# Nanobody variants against an Achromobacter DUF1488 protein

This site on the DUF1488 domain-containing protein from Achromobacter poses a mixed chemical problem. Aromatic and aliphatic side chains are spread over a loop, a helix and nearby strands, among charged groups and exposed backbone. A binder has to cover the nonpolar surface while leaving the polar groups with partners or access to water.

Target sequence: MGAGPQRHIDGFQVGCEIVSLDAGVMAIEVIVSRPGNGGAQQQRWSLPRFVTFADADVARRHAELVLSGIVSVDASTGEPRYGIL

Starting nanobody: EVQLVESGGGVVQPGGSLRLSCAASGSTFSFLALYWYRQAAGIERELIATILPDGTTSYVDSVKGRFTISRDNSENTMYLQMNSLRAEDTGLYYCAAHSIRRLLEPGYWGQGTLVTVSS

Computed backbone of the complex, before any changes:
Amino acid sequence: MGAGPQRHIDGFQVGCEIVSLDAGVMAIEVIVSRPGNGGAQQQRWSLPRFVTFADADVARRHAELVLSGIVSVDASTGEPRYGIL
Amino acid sequence: EVQLVESGGGVVQPGGSLRLSCAASGSTFSFLALYWYRQAAGIERELIATILPDGTTSYVDSVKGRFTISRDNSENTMYLQMNSLRAEDTGLYYCAAHSIRRLLEPGYWGQGTLVTVSS
């Protein structure tokens, strides 16, 4: 499932993508892109490799928590920055 | 920096039970997503259970119905209750943590606690 929840932050579109790994295990990547641009200008920001899930609903819930914690995006690098909710 | 210390491992007969603990320090525990991994000899570490900051849990199929992950935020501790243990559950059990406030920073691992299921 490539299209998860999305937010617009500091002129960027920020979302999460759930990626499948071996044996029914999943991971999450944060996707940051500029408005109006296609996938060629997307940036992927990986969480640590052990941040994995065995249930798609749990992965989706974690993606929601991750997105809710992002407070800004670095304009020069596209790096998502997080803070206290 | 988060520090994690596992305890509760030991030797148990098939069908027995153990309760593992993972004590955390150095960060606000309520923001941690927490994991149990295990590693048998000659095999890569495998995910067995996850508990999110809001208490949502998940389990791999091989442990569903036998293992229960839980957290006590007042004690900064995660637990794994393991019931109906089998020989294939033998291995090093690691806790791991990742803070939703430090999204892109490396996560943290404990040292592992050994569980041996043998007659």

Structures and outcomes alike come from a model's predictions of the interface, and nothing is measured in the lab. Numbering runs sequentially along each chain and follows no antibody scheme.

In the starting design, the binder's CDR1 and framework meet the target loop around F50, CDR2 lies along the target helix from V58 to L65, and CDR3 reaches target W45 and Y82. Each variant is built on and compared with the reference, the best design up to that point.

## L103I

L103I, in CDR3, makes a far better predicted binder and becomes the reference. Leucine lies among target L47, V66, I70 and Y82. Isoleucine keeps these neighbors apart from I70, while binder H98 gains contact with target L47. The two side chains are equal in size, so the benefit probably comes from shape: branching nearer the backbone may suit this hydrophobic patch and help seat the loop.

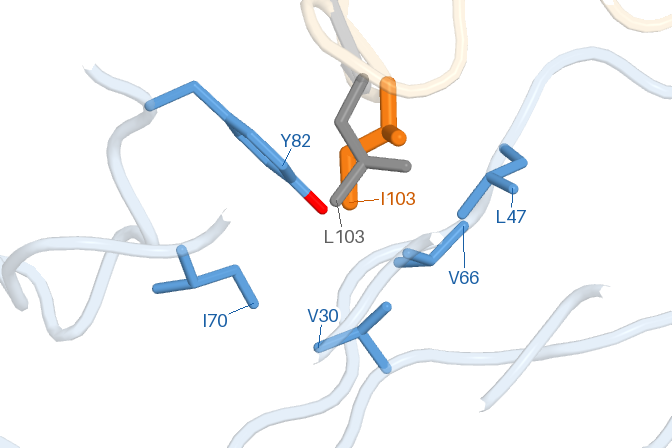
L103I, with the old side chain in gray, the new one in orange and target V30, L47, V66, I70 and Y82 in blue. Dashes in these pictures mark polar contacts in a single prediction; the text counts only contacts that most of the models share.

## S58D and H98F

Combining S58D in CDR2 with H98F in CDR3 ranks far worse, and the reference stands. Serine touches only target V58, whereas aspartate adds hydrogen bonds to the backbone of target A54 and D55, close to the negative charge of D55. Phenylalanine keeps the histidine's contacts and also reaches target H62. Elsewhere, binder T50 loses its hydrogen bond to the target T52 backbone. This variant alone cannot assign the loss to either substitution.

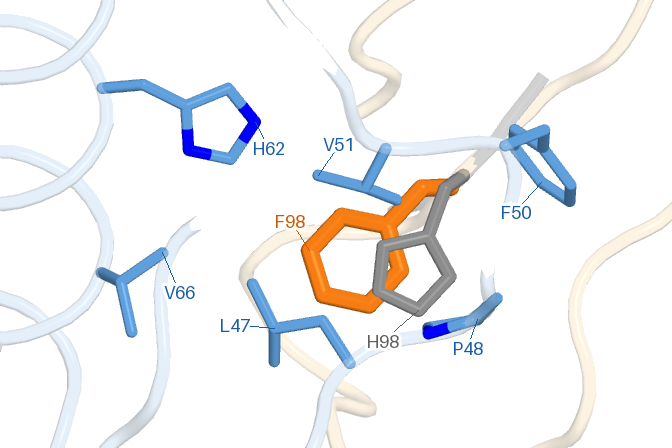
H98F from the paired variant, with target L47, P48, F50, V51 and H62.

## H98F

On its own, H98F gives a far poorer predicted binder and is set aside. The new ring again meets target L47, P48, F50 and V51 and adds H62, but binder T50 loses both its bond to the target T52 backbone and its contact with target F53. The larger ring may disturb how this reference sits on the loop. Whatever the cause, the drop does not require S58D.

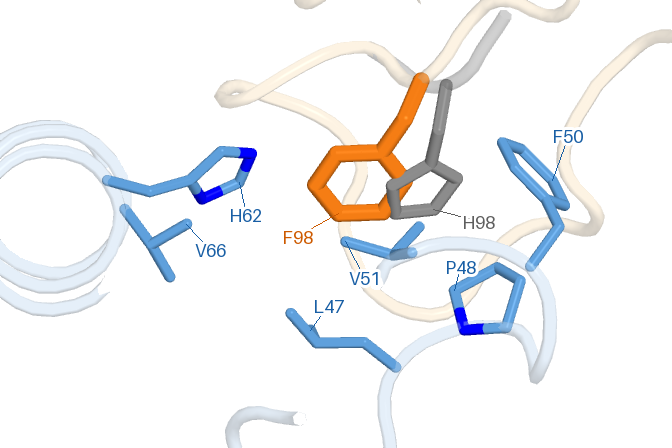
H98F beside target L47, P48, F50, V51, H62 and V66.

## I100Q and R101V

The CDR3 pair I100Q and R101V is predicted to be strongly deleterious and is not kept. Isoleucine rests against target L65, while glutamine only grazes target H62, L65 and V66. Valine trades the arginine's contact with target Y82 for one with I84. The binder also loses contacts with target T52 and V58. A polar amide may be a poor match for this largely nonpolar helix face, though the two substitutions are not separated.

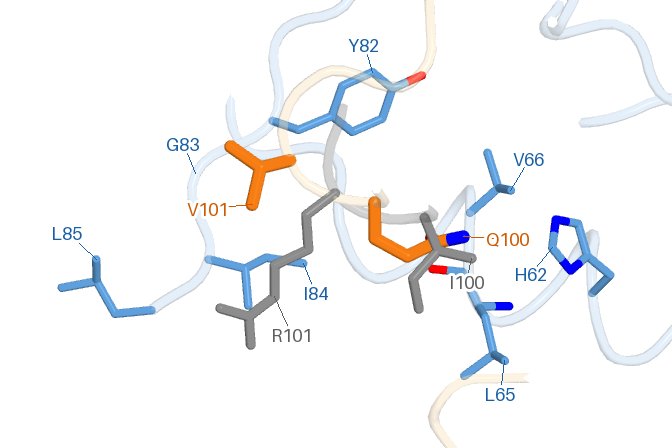
I100Q and R101V with target H62, L65, V66, Y82 and I84.

## A33T and T57P

With A33T in CDR1 and T57P in CDR2, the variant ranks better, and both substitutions enter the reference. Alanine scarcely reaches target H62, but threonine lies against it and forms a hydrogen bond. Binder position 57 only brushes target V58 before and after. Binder L52 and P53 also gain contact with target F53 and L65, respectively. The new bond is a plausible source of the gain, but proline could contribute by stiffening CDR2.

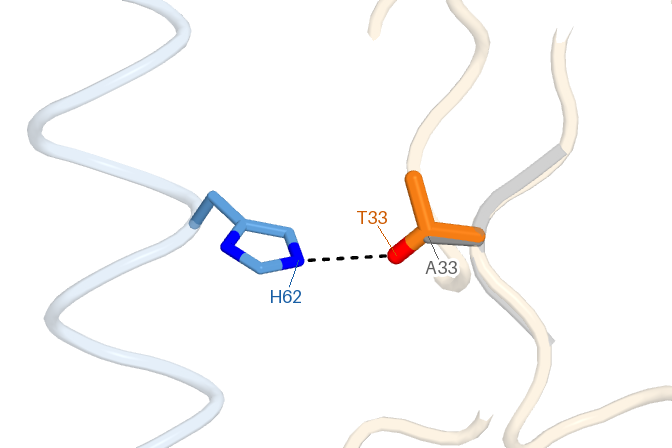
A33T next to target H62.

## D54E

D54E in CDR2 is predicted to be neutral, so aspartate stays. Either acid forms a salt bridge with target R61, which suggests that the flexible arginine accommodates an extra methylene. Binder L52 loses its contact with target F53 at no evident cost.

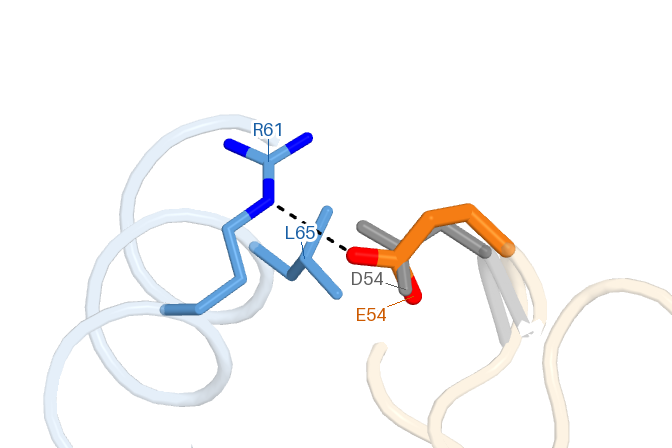
D54E with target R61 and L65.

## L52F

The CDR2 substitution L52F ranks far worse, and leucine is retained. In the reference, it sits between loop and helix, touching target F53, V58, R61, H62 and L65. The variant cannot be placed reliably on the target, so there are no new contacts to interpret. A rigid aromatic ring may simply be too large for the space that leucine fills.

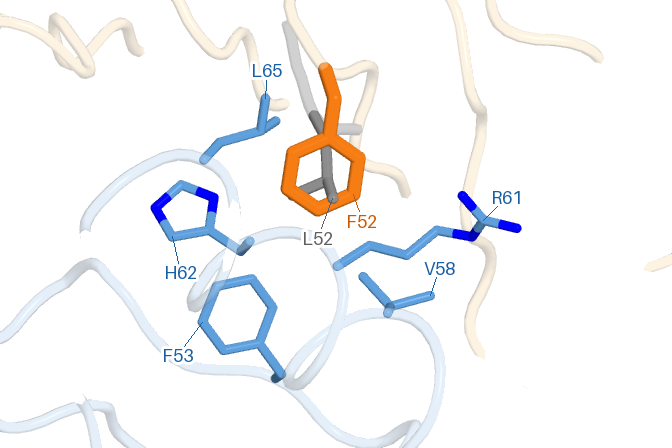
L52F with target F53, V58, R61, H62 and L65.

## T33S and Y35K

Together, T33S and Y35K in CDR1 make a far poorer predicted binder, and neither is carried forward. In the reference, binder T33 bonds to target H62 and binder Y35 covers target F50 and V51. The variant's modelled complex is too uncertain to read. Serine keeps a hydroxyl but gives up a methyl, while lysine would put a charge against nonpolar surface. The latter seems the harsher change, although their effects are not isolated.

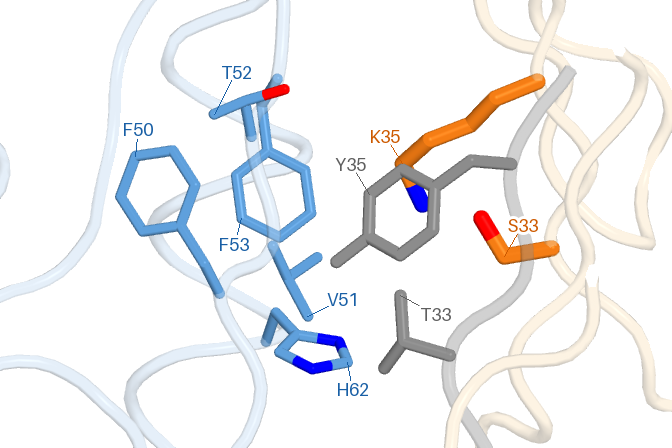
Y35K and T33S with target F50, V51, T52, F53 and H62.

## I103V

I103V in CDR3 ranks worse, leaving isoleucine in place. Valine reaches the same target residues, L47, V66 and Y82. Farther away, binder L104 gains target P80 and binder L52 loses target L65. Valine shares isoleucine's branching but has one carbon fewer, so it probably fills the patch less completely.

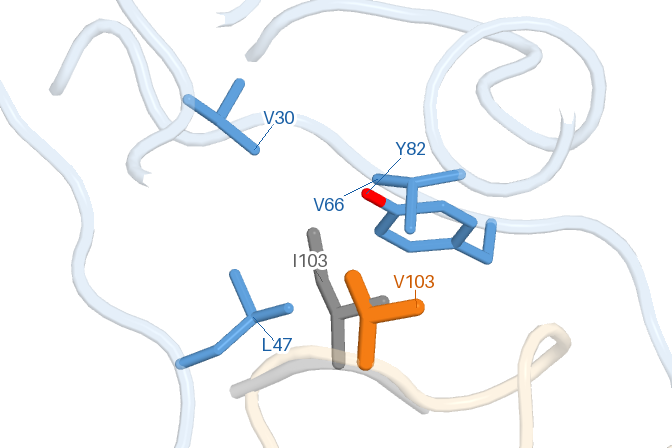
I103V among target V30, L47, V66 and Y82.

## Y35Q

Y35Q in CDR1 is predicted to be highly deleterious, and the reference keeps tyrosine. Glutamine forms a hydrogen bond to the target T52 backbone but gives up the ring's contacts with target F50 and V51. Binder T50 loses its own bond to that backbone, and binder L47 parts from target V25 and T52. Exchanging one backbone bond for another apparently does not make up for the missing aromatic surface.

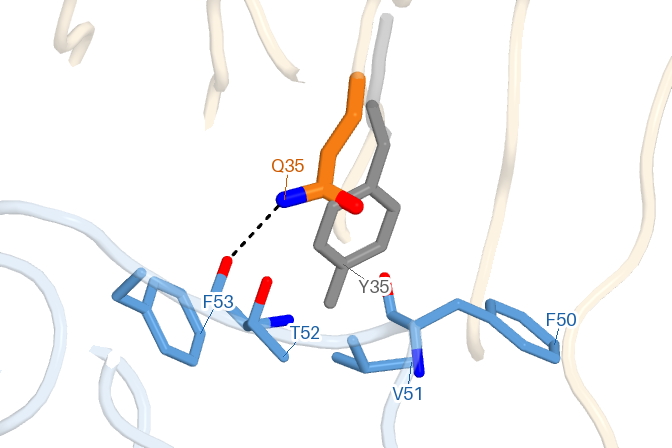
Y35Q beside target F50, V51, T52 and F53.

## S58D

Made alone, S58D in CDR2 yields a better predicted binder, which becomes the reference. Aspartate preserves the serine's contact with target V58 and extends to target A54 and D55, hydrogen bonding to their backbone. A carboxylate is a good acceptor for backbone NH groups, which may explain why it is favored even beside an acidic target residue. The earlier pairing with H98F, on a different reference, gives no sign of this benefit.

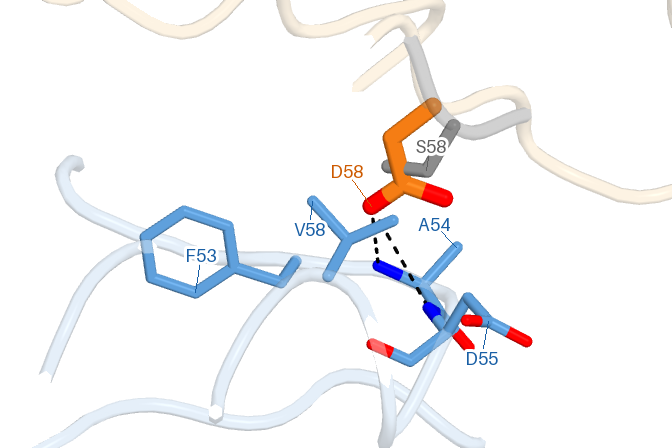
S58D with target F53, A54, D55 and V58.

## D54Q and I103M

The variant carrying D54Q in CDR2 and I103M in CDR3 ranks far worse and is dropped. No dependable arrangement of the complex emerges. Glutamine lacks the charge that pairs with target R61, and methionine puts a longer, flexible chain where isoleucine meets target L47 and V66. Either change, or both, could be responsible.

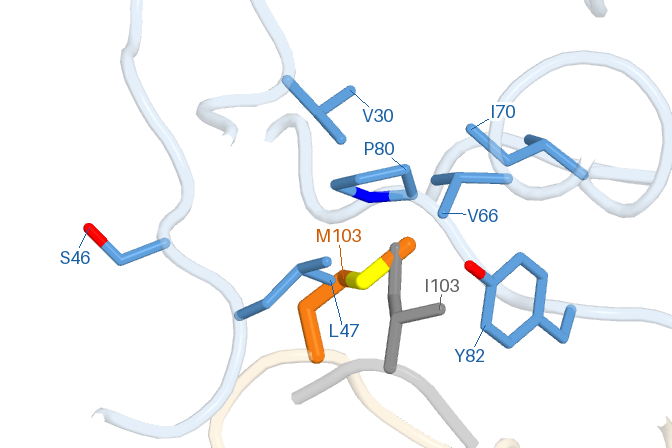
I103M with target V30, L47, V66, I70, P80 and Y82.

## H98F with T33, P57 and D58 present

On the current reference, H98F ranks about the same, and histidine stays. As before, phenylalanine adds target H62 to the histidine's contacts, and binder T50 lets go of target T52 and F53. This time binder Y35 gains a hydrogen bond to the target T52 backbone, which may compensate. The contrast with the earlier large drop suggests that tolerance for this ring depends on the surrounding binder sequence.

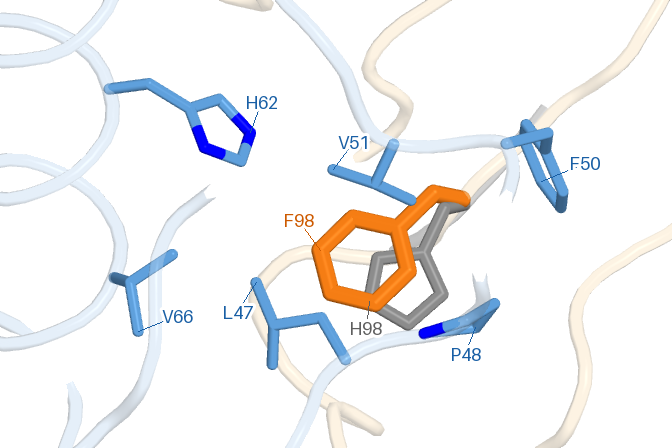
H98F with target L47, P48, F50, V51, H62 and V66.

## P53V

P53V in CDR2 leaves the ranking essentially unchanged and is not adopted. Valine lies against target L65 just as proline does, so a small nonpolar side chain seems sufficient. Binder T33 loses its hydrogen bond to target H62 while the backbone of binder I100 gains one to target Y82, and these changes may offset each other.

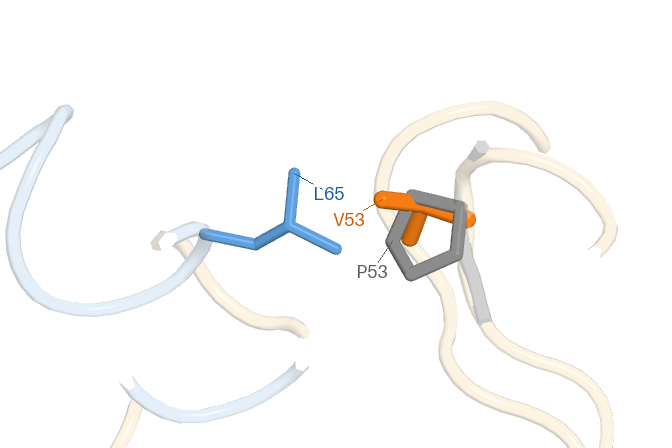
P53V next to target L65.

## A96S

A96S in CDR3 is neither a better nor a poorer predicted binder, and alanine remains. Both small side chains touch target F50. The added hydroxyl appears to fit without finding a hydrogen bond partner on the target.

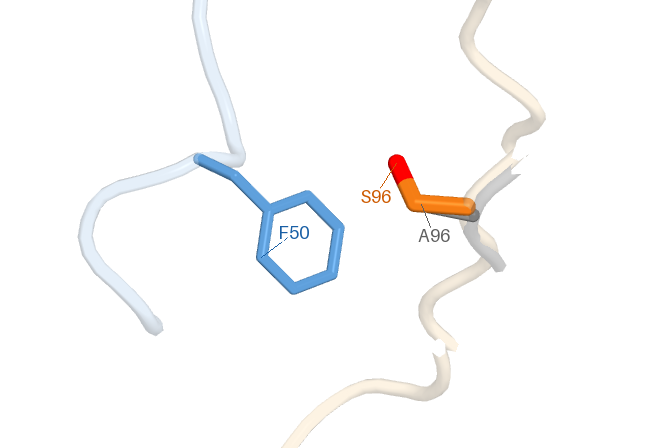
A96S beside target F50.

## E105D

The CDR3 substitution E105D is predicted to be neutral, and the reference is unchanged. Both acids make only glancing contact with target P48, so shortening the side chain probably alters little at the interface.

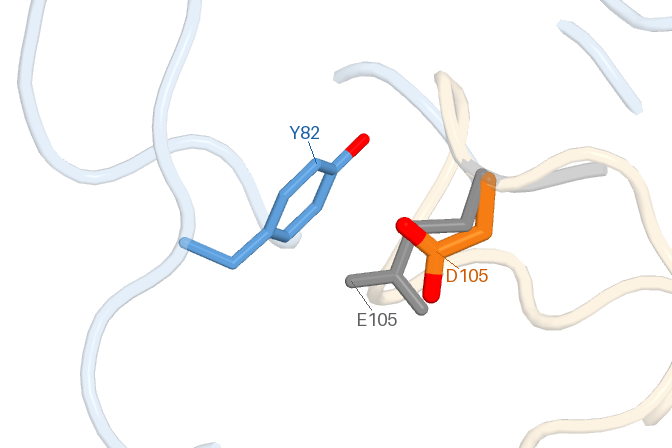
E105D shown with target Y82.

## The design with A33T, T57P, S58D and L103I

The best design overall carries A33T, T57P, S58D and L103I. It ranks far better than the starting nanobody, and its interface is predicted with confidence.

Final sequence: EVQLVESGGGVVQPGGSLRLSCAASGSTFSFLTLYWYRQAAGIERELIATILPDGTPDYVDSVKGRFTISRDNSENTMYLQMNSLRAEDTGLYYCAAHSIRRILEPGYWGQGTLVTVSS

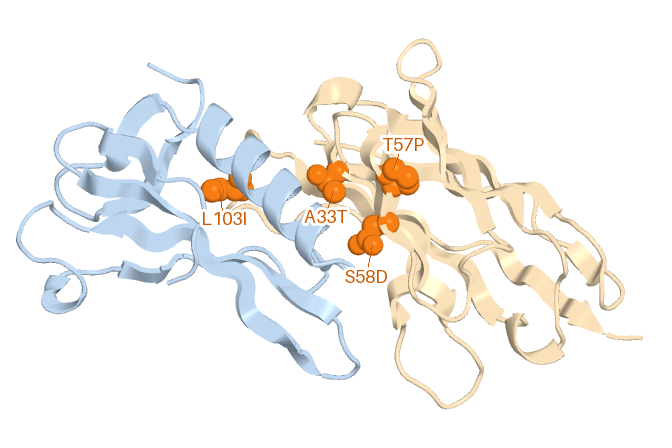
The whole final complex, with the target in pale blue, the binder in pale orange and side chains that differ from the start as orange spheres.

## What this target wants from a binder

The predictions favor closely fitted nonpolar side chains. Isoleucine at binder position 103, against target L47 and V66, ranks above both leucine and valine. Binder position 52 favors leucine over phenylalanine between loop and helix, and position 35 favors tyrosine against target F50 and V51. Binder Y37 and W109 also surround target F50, although neither is varied.

Polar groups are favored where they have a specific partner: aspartate at binder position 58 for the backbone of target A54 and D55, and either acid at 54 for target R61. Binder T33 supplies a bond to target H62, but its predicted benefit is seen only together with binder P57. Binder positions 53, 96 and 105 tolerate the modest changes tried.

The predictions argue against an aromatic ring at binder position 52, a flexible polar chain at 35 and a smaller side chain at 103. The pairs I100Q with R101V and D54Q with I103M are also disfavored, with individual effects unresolved. At binder position 98, histidine is the safer choice, since phenylalanine is predicted to be neutral at best and strongly deleterious in another background.